# Nanobody replacements against a Pseudobutyrivibrio CDI immunity protein

The target was a CDI immunity protein domain-containing protein from Pseudobutyrivibrio.

Target sequence, possibly a single domain: MDLLQELLFLVFQVDGKLDTTAMLRLADNKAAGIEGITCSYNPDDEDYRDGYVTIDYWLGIEDETQYIEKEKFYNALSKLCDKHLEINPEDGEKIRKYLYKIKNDLKI

Starting nanobody and first template, numbered sequentially: QVQLVESGGGLVQPRGSLRLSCAASGFTLDNYIVSWYRQAPGKEREMVSTILTLSGVTNYSDSVKGRFTISRDNAKNTVYLHMNSLKPEDTAVYYCNARKKLNNPWGQGTQVTVSS

This is the structural model for those sequences.
């Protein structure tokens, strides 16, 4: 299991299901997270880097920042959403709307 | 019920070693942030080490880097803290915590005493 996939599971899943509230926060605020892990492409963030989504994770001692290319981030998130929709197709309209907004804000 | 149980504490001489265990029951430690904390008498609880249970990514406080190793055994549903080169200042109650969005259990602690 790679680190990006694990961090996305922690931020965007609850009880093994996609957390649509976290998806909404990302779409609305260009950032979403849990205690100790934040994904962001908000230009107002100090560590913002054009072309990237930052994943800041603090594990209690040292802050770590990963710069993930925006297409790689989107593709990983979209894959999570697709797996959710295989089991919960009724969420399709809502999730696709959030993904459209995120893709547009990422300019991809 | 959801429970974390620490074990493996005890009295040890300086430069000795101990292995602490944090065993989960009632749930699996898959996809958790698991941390060891410690609290010495009269001091604030401080984080010692952390592991992301799926990737195995770890972090350590400066005071324990190079001496302590956190690891996981998913088959036993357990996280370990391997403590080497122990010093009297490592004396504390050690707690484990597992956190995720909805479920953040703590153990009750295990005492580690390093003789001075």
């Amino acid at each position: 299991m790679d680190l990006l996939q694990e961090l996305l599971f922690l931020v965007f899943q609850v009880d093994g299901k996609l957390d649509t509230t976290a998806m909404l926060r990302l779409a609305d605020n260009k950032a979403a997270g849990i205690e100790g892990i934040t994904c962001s492409y908000n230009p107002d963030d100090e560590d913002y880097r054009d072309g990237y989504v930052t994943i800041d994770y603090w594990l209690g001692i040292e802050d770590e920042t990963q710069y993930i290319e925006k297409e790689k981030f989107y593709n990983a998130l979209s894959k999570l959403c697709d797996k959710h929709l295989e089991i919960n197709p009724e969420d399709g309209e809502k999730i696709r709307k959030y993904l459209y907004k995120i893709k547009n804000d990422l300019k991809i | 019920q959801v429970q974390l149980v620490e074990s493996g504490g005890g009295l040890v001489q300086p430069r000795g070693s101990l292995r602490l265990s944090c065993a989960a029951s009632g749930f699996t430690l898959d996809n958790y942030i698991v941390s060891w904390y410690r609290q010495a008498p009269g001091k604030e609880r401080e984080m010692v080490s952390t592991i992301l249970t799926l990737s195995g990514v770890t972090n350590y406080s400066d005071s324990v880097k190079g001496r302590f190793t956190i690891s996981r055994d998913n088959a036993k549903n357990t996280v370990y803290l391997h403590m080497n080169s122990l010093k009297p200042e490592d004396t504390a109650v050690y707690y484990c915590n597992a956190r995720k969005k909805l479920n953040n259990p703590w153990g009750q602690g295990t005492q580690v005493t390093v003789s001075s």

All structures and binding effects here were predicted by computation, and none is an experimental result.

## Trial 1: Ser55→Arg

Binder Ser55, in CDR2, hydrogen-bonded to target Glu6 through both its backbone and its side chain. With arginine there, the design ranked worse than the template. It could not be placed reliably on the target. Although arginine complements glutamate in charge, its long side chain probably could not reproduce serine's close-range bond.

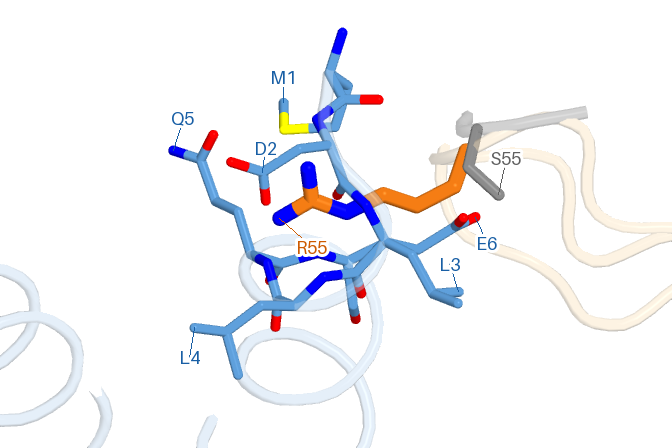
Ser55→Arg overlaid on the template pose near target Asp2, Leu3 and Glu6, with the old side chain gray, the new one orange and target residues blue. Dashes in these pictures mark polar contacts in a single prediction; some don't hold up in repeat predictions, and the text doesn't count them.

## Trial 2: Leu54→Ile + Leu102→Asn

Binder Leu54 lay against target Met1 and Glu6 and made a backbone hydrogen bond to Glu6, while Leu102 in CDR3 touched target Val14. Predicted binding was weaker, and the binding mode became uncertain. Branching near the backbone at 54 or lost hydrophobic contact at 102 could each have been responsible.

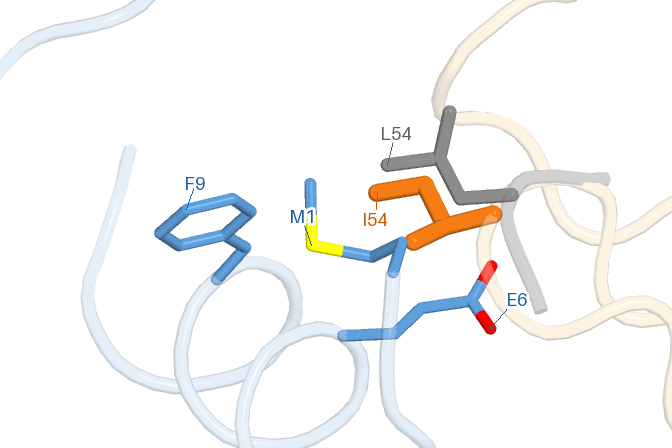
Leu54→Ile overlaid on the template pose, with target Met1, Glu6 and Phe9.

## Trial 3: Thr53→Arg + Asn59→Leu

The backbone of binder Thr53 bonded to target Glu6, and binder Asn59 rested on target Leu59 and Ile61. The pair scored below the template, without a dependable model of the complex. Arginine may have crowded the CDR2 loop against the target, but its effect could not be separated from that of the leucine.

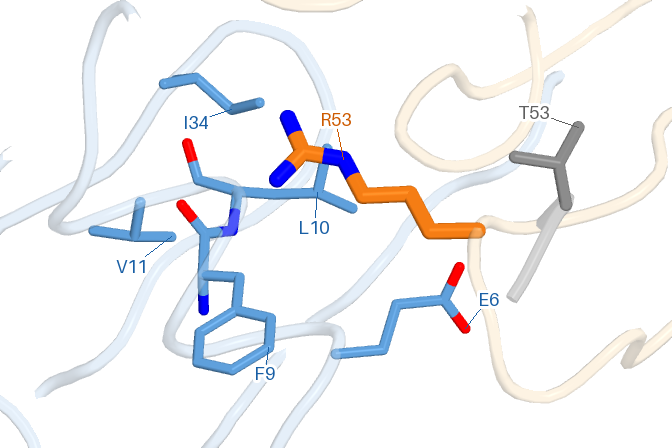
Thr53→Arg overlaid on the template pose, with target Glu6, Phe9 and Leu10.

## Trial 4: Asn31→Gln + Leu52→Val

In CDR1, binder Asn31 touched target Phe9 and Leu10; in CDR2, Leu52 contacted target Glu6 and Leu59. This variant was predicted to bind worse, and its position on the target was unresolved. Valine may have fallen short of the surface that leucine covered, or the longer glutamine may have fitted poorly.

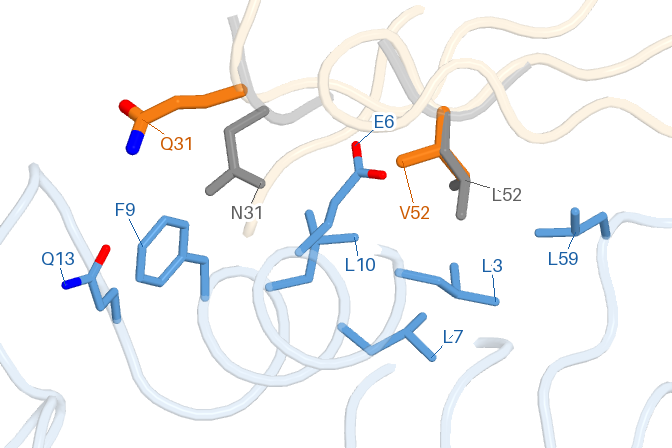
Asn31→Gln + Leu52→Val overlaid on the template pose, with target Glu6, Phe9, Leu10 and Leu59.

## Trial 5: Leu52→Ile

This replacement changed only binder Leu52, the residue bridging target Glu6 and Leu59. The result was a predicted loss, again with no trustworthy placement. Isoleucine matches leucine in size and hydrophobicity but branches closer to the backbone, so shape seemed to matter here.

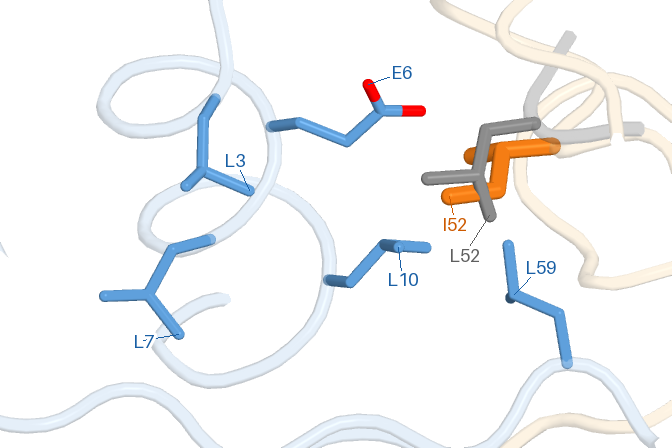
Leu52→Ile with target Leu3, Glu6, Leu10 and Leu59.

## Trial 6: Leu52→Tyr + Val57→Ile

Binder Leu52, against target Glu6 and Leu59, was replaced together with Val57, a CDR2 residue touching target Leu3. The design ranked worse, and its docking was in doubt. A tyrosine ring was plausibly too bulky for the leucine site, although a contribution from Ile57 could not be excluded.

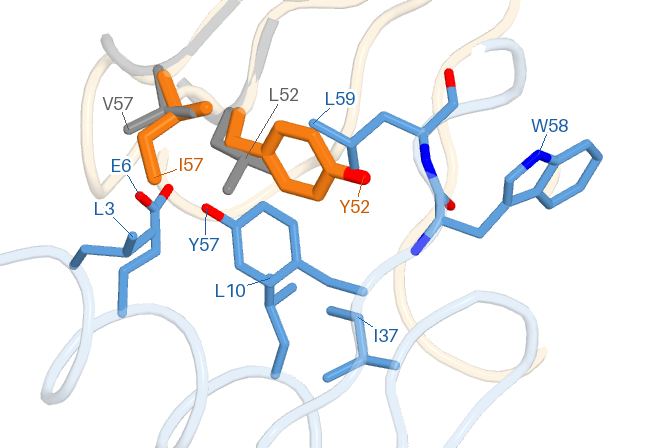
Leu52→Tyr + Val57→Ile overlaid on the template pose, with target Leu3, Glu6 and Leu59.

## Trial 7: Asp30→Ser + Val57→Leu

Binder Asp30, in CDR1, had no consistent target contact, and Val57 leaned on target Leu3. This combination scored above the template and replaced it.

Ser30 likewise made no steady contact, while Leu57 kept Leu3 and also reached target Tyr57. Binder Asn31 lost target Leu10, and binder Asn59 lost target Leu59. The gain might have come from altered packing at 57 or from removing a negative charge from the binder of an acidic target; neither replacement was tested alone.

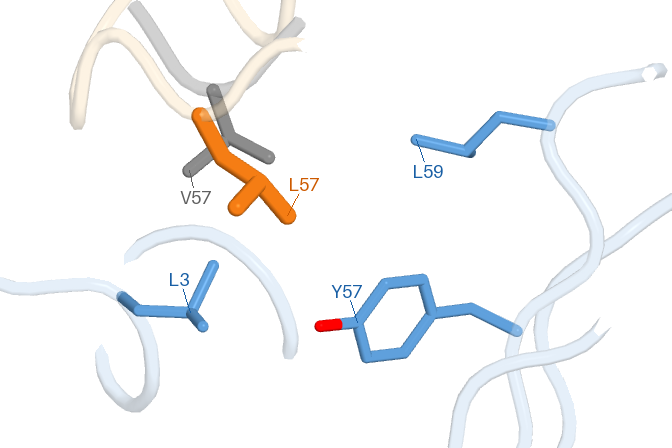
Val57→Leu with target Leu3, Tyr57 and Leu59.

## Trial 8: Leu54→Phe + Lys101→Arg

In the new template, binder Leu54 covered target Met1, Glu6 and Phe9. Binder Lys101, in CDR3, hydrogen-bonded to the backbone of target Val11, lay along Val11, Val14 and Ile34, and formed a salt bridge with Asp19. Replacing both brought a large predicted loss. No reliable complex emerged. Arginine kept the charge, but its broad tip may not have fitted where lysine did, and phenylalanine may have overfilled the site at 54.

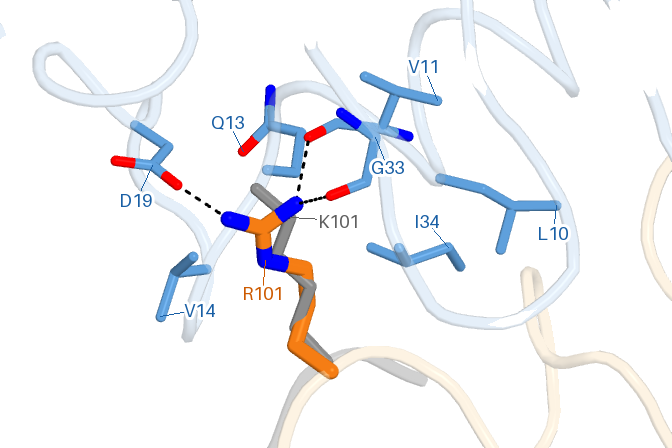
Lys101→Arg with target Val11, Val14, Asp19 and Ile34.

## Trial 9: Leu54→Lys + Asn59→Tyr

Binder Leu54 contacted target Met1, Glu6 and Phe9, whereas Asn59 now touched only target Ile61. Predicted binding was far weaker, and the arrangement of the two proteins was uncertain. Lysine would have put a charge against methionine and phenylalanine, a likely cost despite the nearby glutamate. The tyrosine's share was unknown.

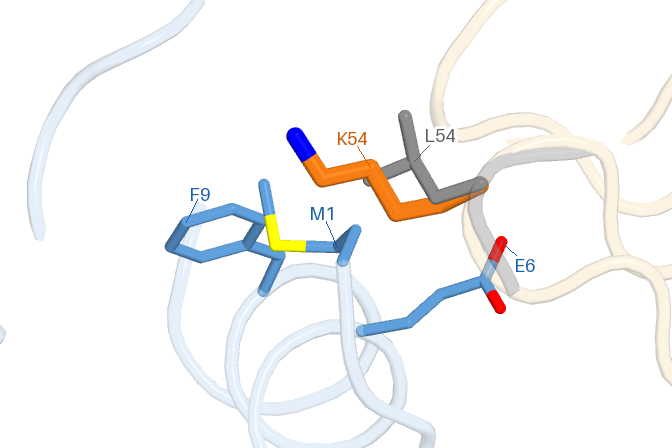
Leu54→Lys overlaid on the template pose, with target Met1, Glu6 and Phe9.

## Trial 10: Leu54→Val

Here binder Leu54, with its contacts to target Met1, Glu6 and Phe9, was changed alone. Valine ranked far worse and left the placement unsettled. Hydrophobicity was evidently insufficient. Together with the paired trials of isoleucine, phenylalanine and lysine, this suggested a need for leucine's particular reach and shape.

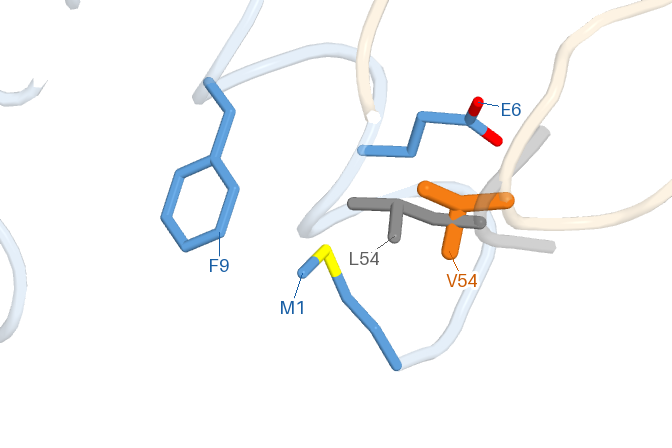
Leu54→Val with target Met1, Glu6 and Phe9.

## Trial 11: Ser55→Asp + Gly56→Tyr

Binder Ser55 hydrogen-bonded to target Glu6 and touched Leu3; its neighbor Gly56 had no regular target contact. The variant scored far below the template, with no convincing bound structure. Aspartate would have replaced a hydrogen-bond donor with a charge that repels Glu6, and losing glycine may also have strained the CDR2 turn.

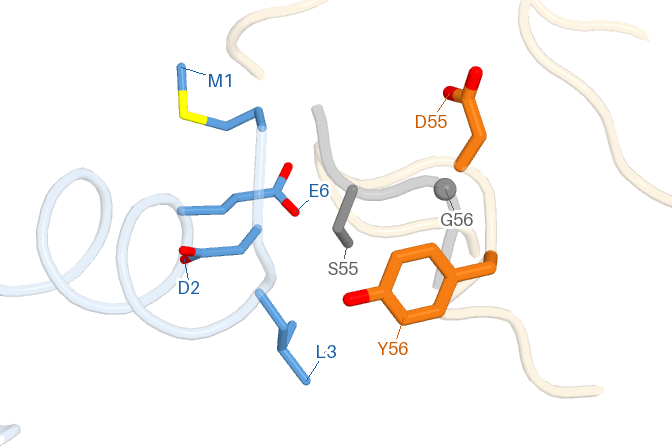
Ser55→Asp + Gly56→Tyr overlaid on the template pose, with target Asp2, Leu3 and Glu6.

## Trial 12: Lys100→Gly + Leu102→Arg

In CDR3, binder Lys100 only grazed target Leu10, and Leu102 sat against target Val14. The design was predicted to bind far better and became the template.

Arg102 retained Val14 and added packing and a salt bridge with target Asp15, while Gly100 merely brushed target Ile34. Binder Ile33 exchanged target Leu10 for Ile34, Ser55 gained packing on target Glu6, and Leu57 gained target Leu59. Arginine probably suited the site because its aliphatic stem could cover the valine while its charged tip met the aspartate. Glycine may also have let the loop settle, so the credit belonged to the pair.

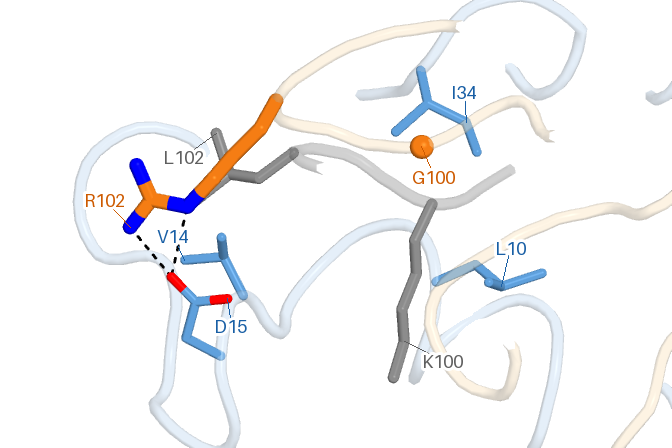
Lys100→Gly + Leu102→Arg with target Leu10, Val14, Asp15 and Ile34.

## Trial 13: Asn59→Asp

Binder Asn59 touched both target Leu59 and Ile61 in this template. Aspartate ranked worse. It kept only Ile61, and packing was also lost between binder Ile33 and target Ile34, binder Arg99 and target Trp58, and binder Lys101 and target Asp19. Because the shape hardly changed, the likely cause was a negative charge beside hydrophobic residues and the acidic stretch beginning at target Glu62.

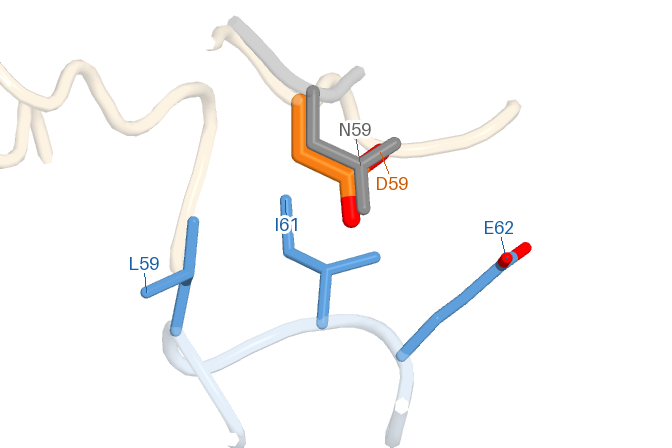
Asn59→Asp with target Leu59, Ile61 and Glu62.

## Trial 14: Leu57→Thr

Binder Leu57 lay against target Leu3 and Leu59. Threonine gave a predicted gain and was carried forward in the template. It touched only Leu3, and binder Asn31 lost its contact with target Phe9. These reduced contacts did not explain the improvement, but the result argued against a need for a large hydrophobic side chain at 57.

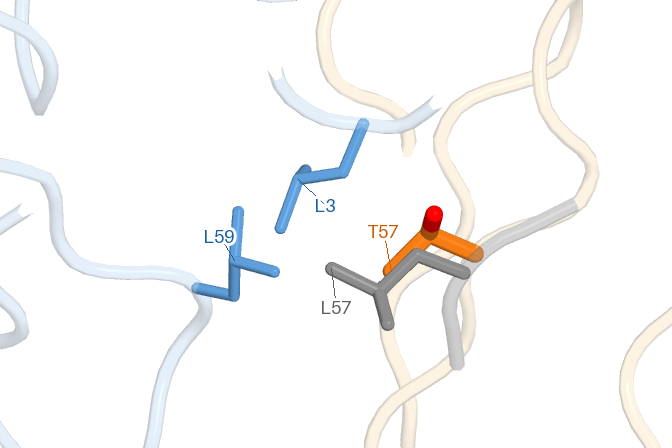
Leu57→Thr with target Leu3 and Leu59.

## Trial 15: Asn59→Met

With Thr57 in place, binder Asn59 contacted only target Ile61. The methionine variant scored about level with the template, which was retained. Met59 reached both target Leu59 and Ile61, and framework Met47 of the binder gained target Trp58. The site appeared to tolerate a flexible, uncharged side chain without rewarding the extra packing.

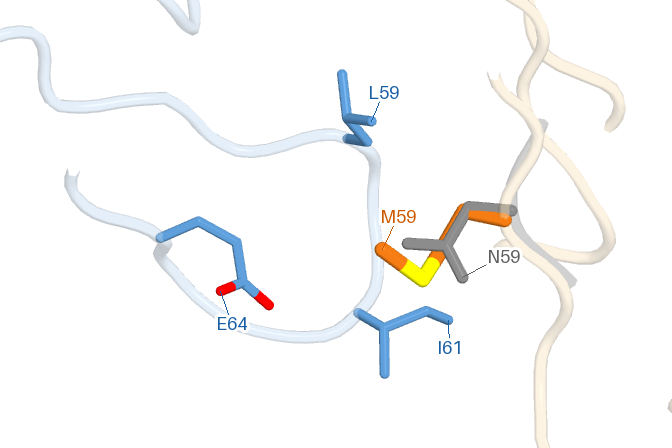
Asn59→Met with target Leu59, Ile61 and Glu64.

## Trial 16: Arg99→Leu

Binder Arg99, in CDR3, lay against target Glu35 and Trp58 and hydrogen-bonded to the backbone of each. Predicted binding was weaker with leucine, and the template stood.

Leu99 kept only the packing on Glu35. Binder Asn59 regained target Leu59 and Lys101 gained a bond to the backbone of target Gln13, but binder Ile33, Ser55 and Lys101 lost packing on target Ile34, Asp2 and Asp19, respectively. Arginine's hydrogen bonds, which leucine's side chain cannot make, had probably tied these two parts of the target to the binder.

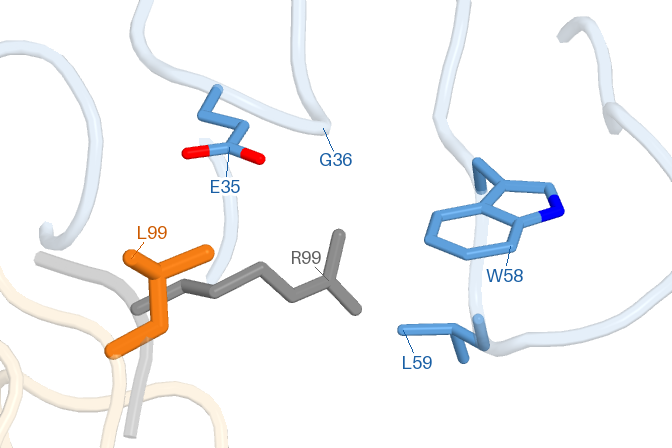
Arg99→Leu with target Glu35, Trp58 and Leu59.

## The overall best design

The best design came from trial 14 and carried Asp30→Ser + Val57→Thr + Lys100→Gly + Leu102→Arg. It ranked far better than the starting nanobody, and its interface was predicted with confidence.

Final sequence: QVQLVESGGGLVQPRGSLRLSCAASGFTLSNYIVSWYRQAPGKEREMVSTILTLSGTTNYSDSVKGRFTISRDNAKNTVYLHMNSLKPEDTAVYYCNARGKRNNPWGQGTQVTVSS

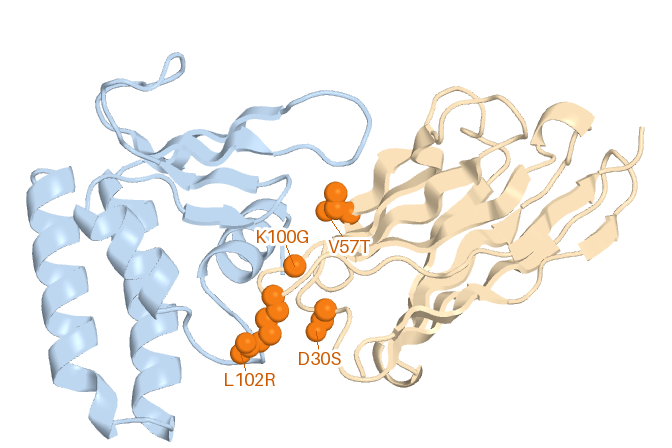
The final complex, with the target pale blue, the binder pale orange and side chains that differ from the start shown as orange spheres.

## What the predictions favored against this target

Around target Glu6, the predictions favored a closely fitted CDR2. Binder residues 53 to 55 bonded to this glutamate through their backbones, and the small Ser55 added its hydroxyl. Leucine was preferred at 52, against target Leu59, and at 54, against target Met1 and Phe9. Even Leu52→Ile and Leu54→Val were unfavorable on their own.

In CDR3, the predictions favored long, positive side chains with specific partners: Arg99 for the backbones of target Glu35 and Trp58, Lys101 for Asp19 and the backbones of Val11 and Gly33, and Arg102 for Val14 and Asp15. The evidence for Arg102 came only in combination with Gly100. Binder Asn104 added a hydrogen bond to target Glu35.

Supporting contacts, never varied, came from binder Ile33 on target Ile34 and Ile37, Met47 on Gly60 and Ile61, and Thr50 on Leu59. Binder position 57 favored threonine over leucine, and 59 accepted asparagine or methionine.

The predictions argued against reshaping either CDR2 leucine, putting bulk or charge at 55, placing an acid at 59, or removing the hydrogen-bond donors at 99. They favored matching shape and polar partners over simply adding hydrophobic contact.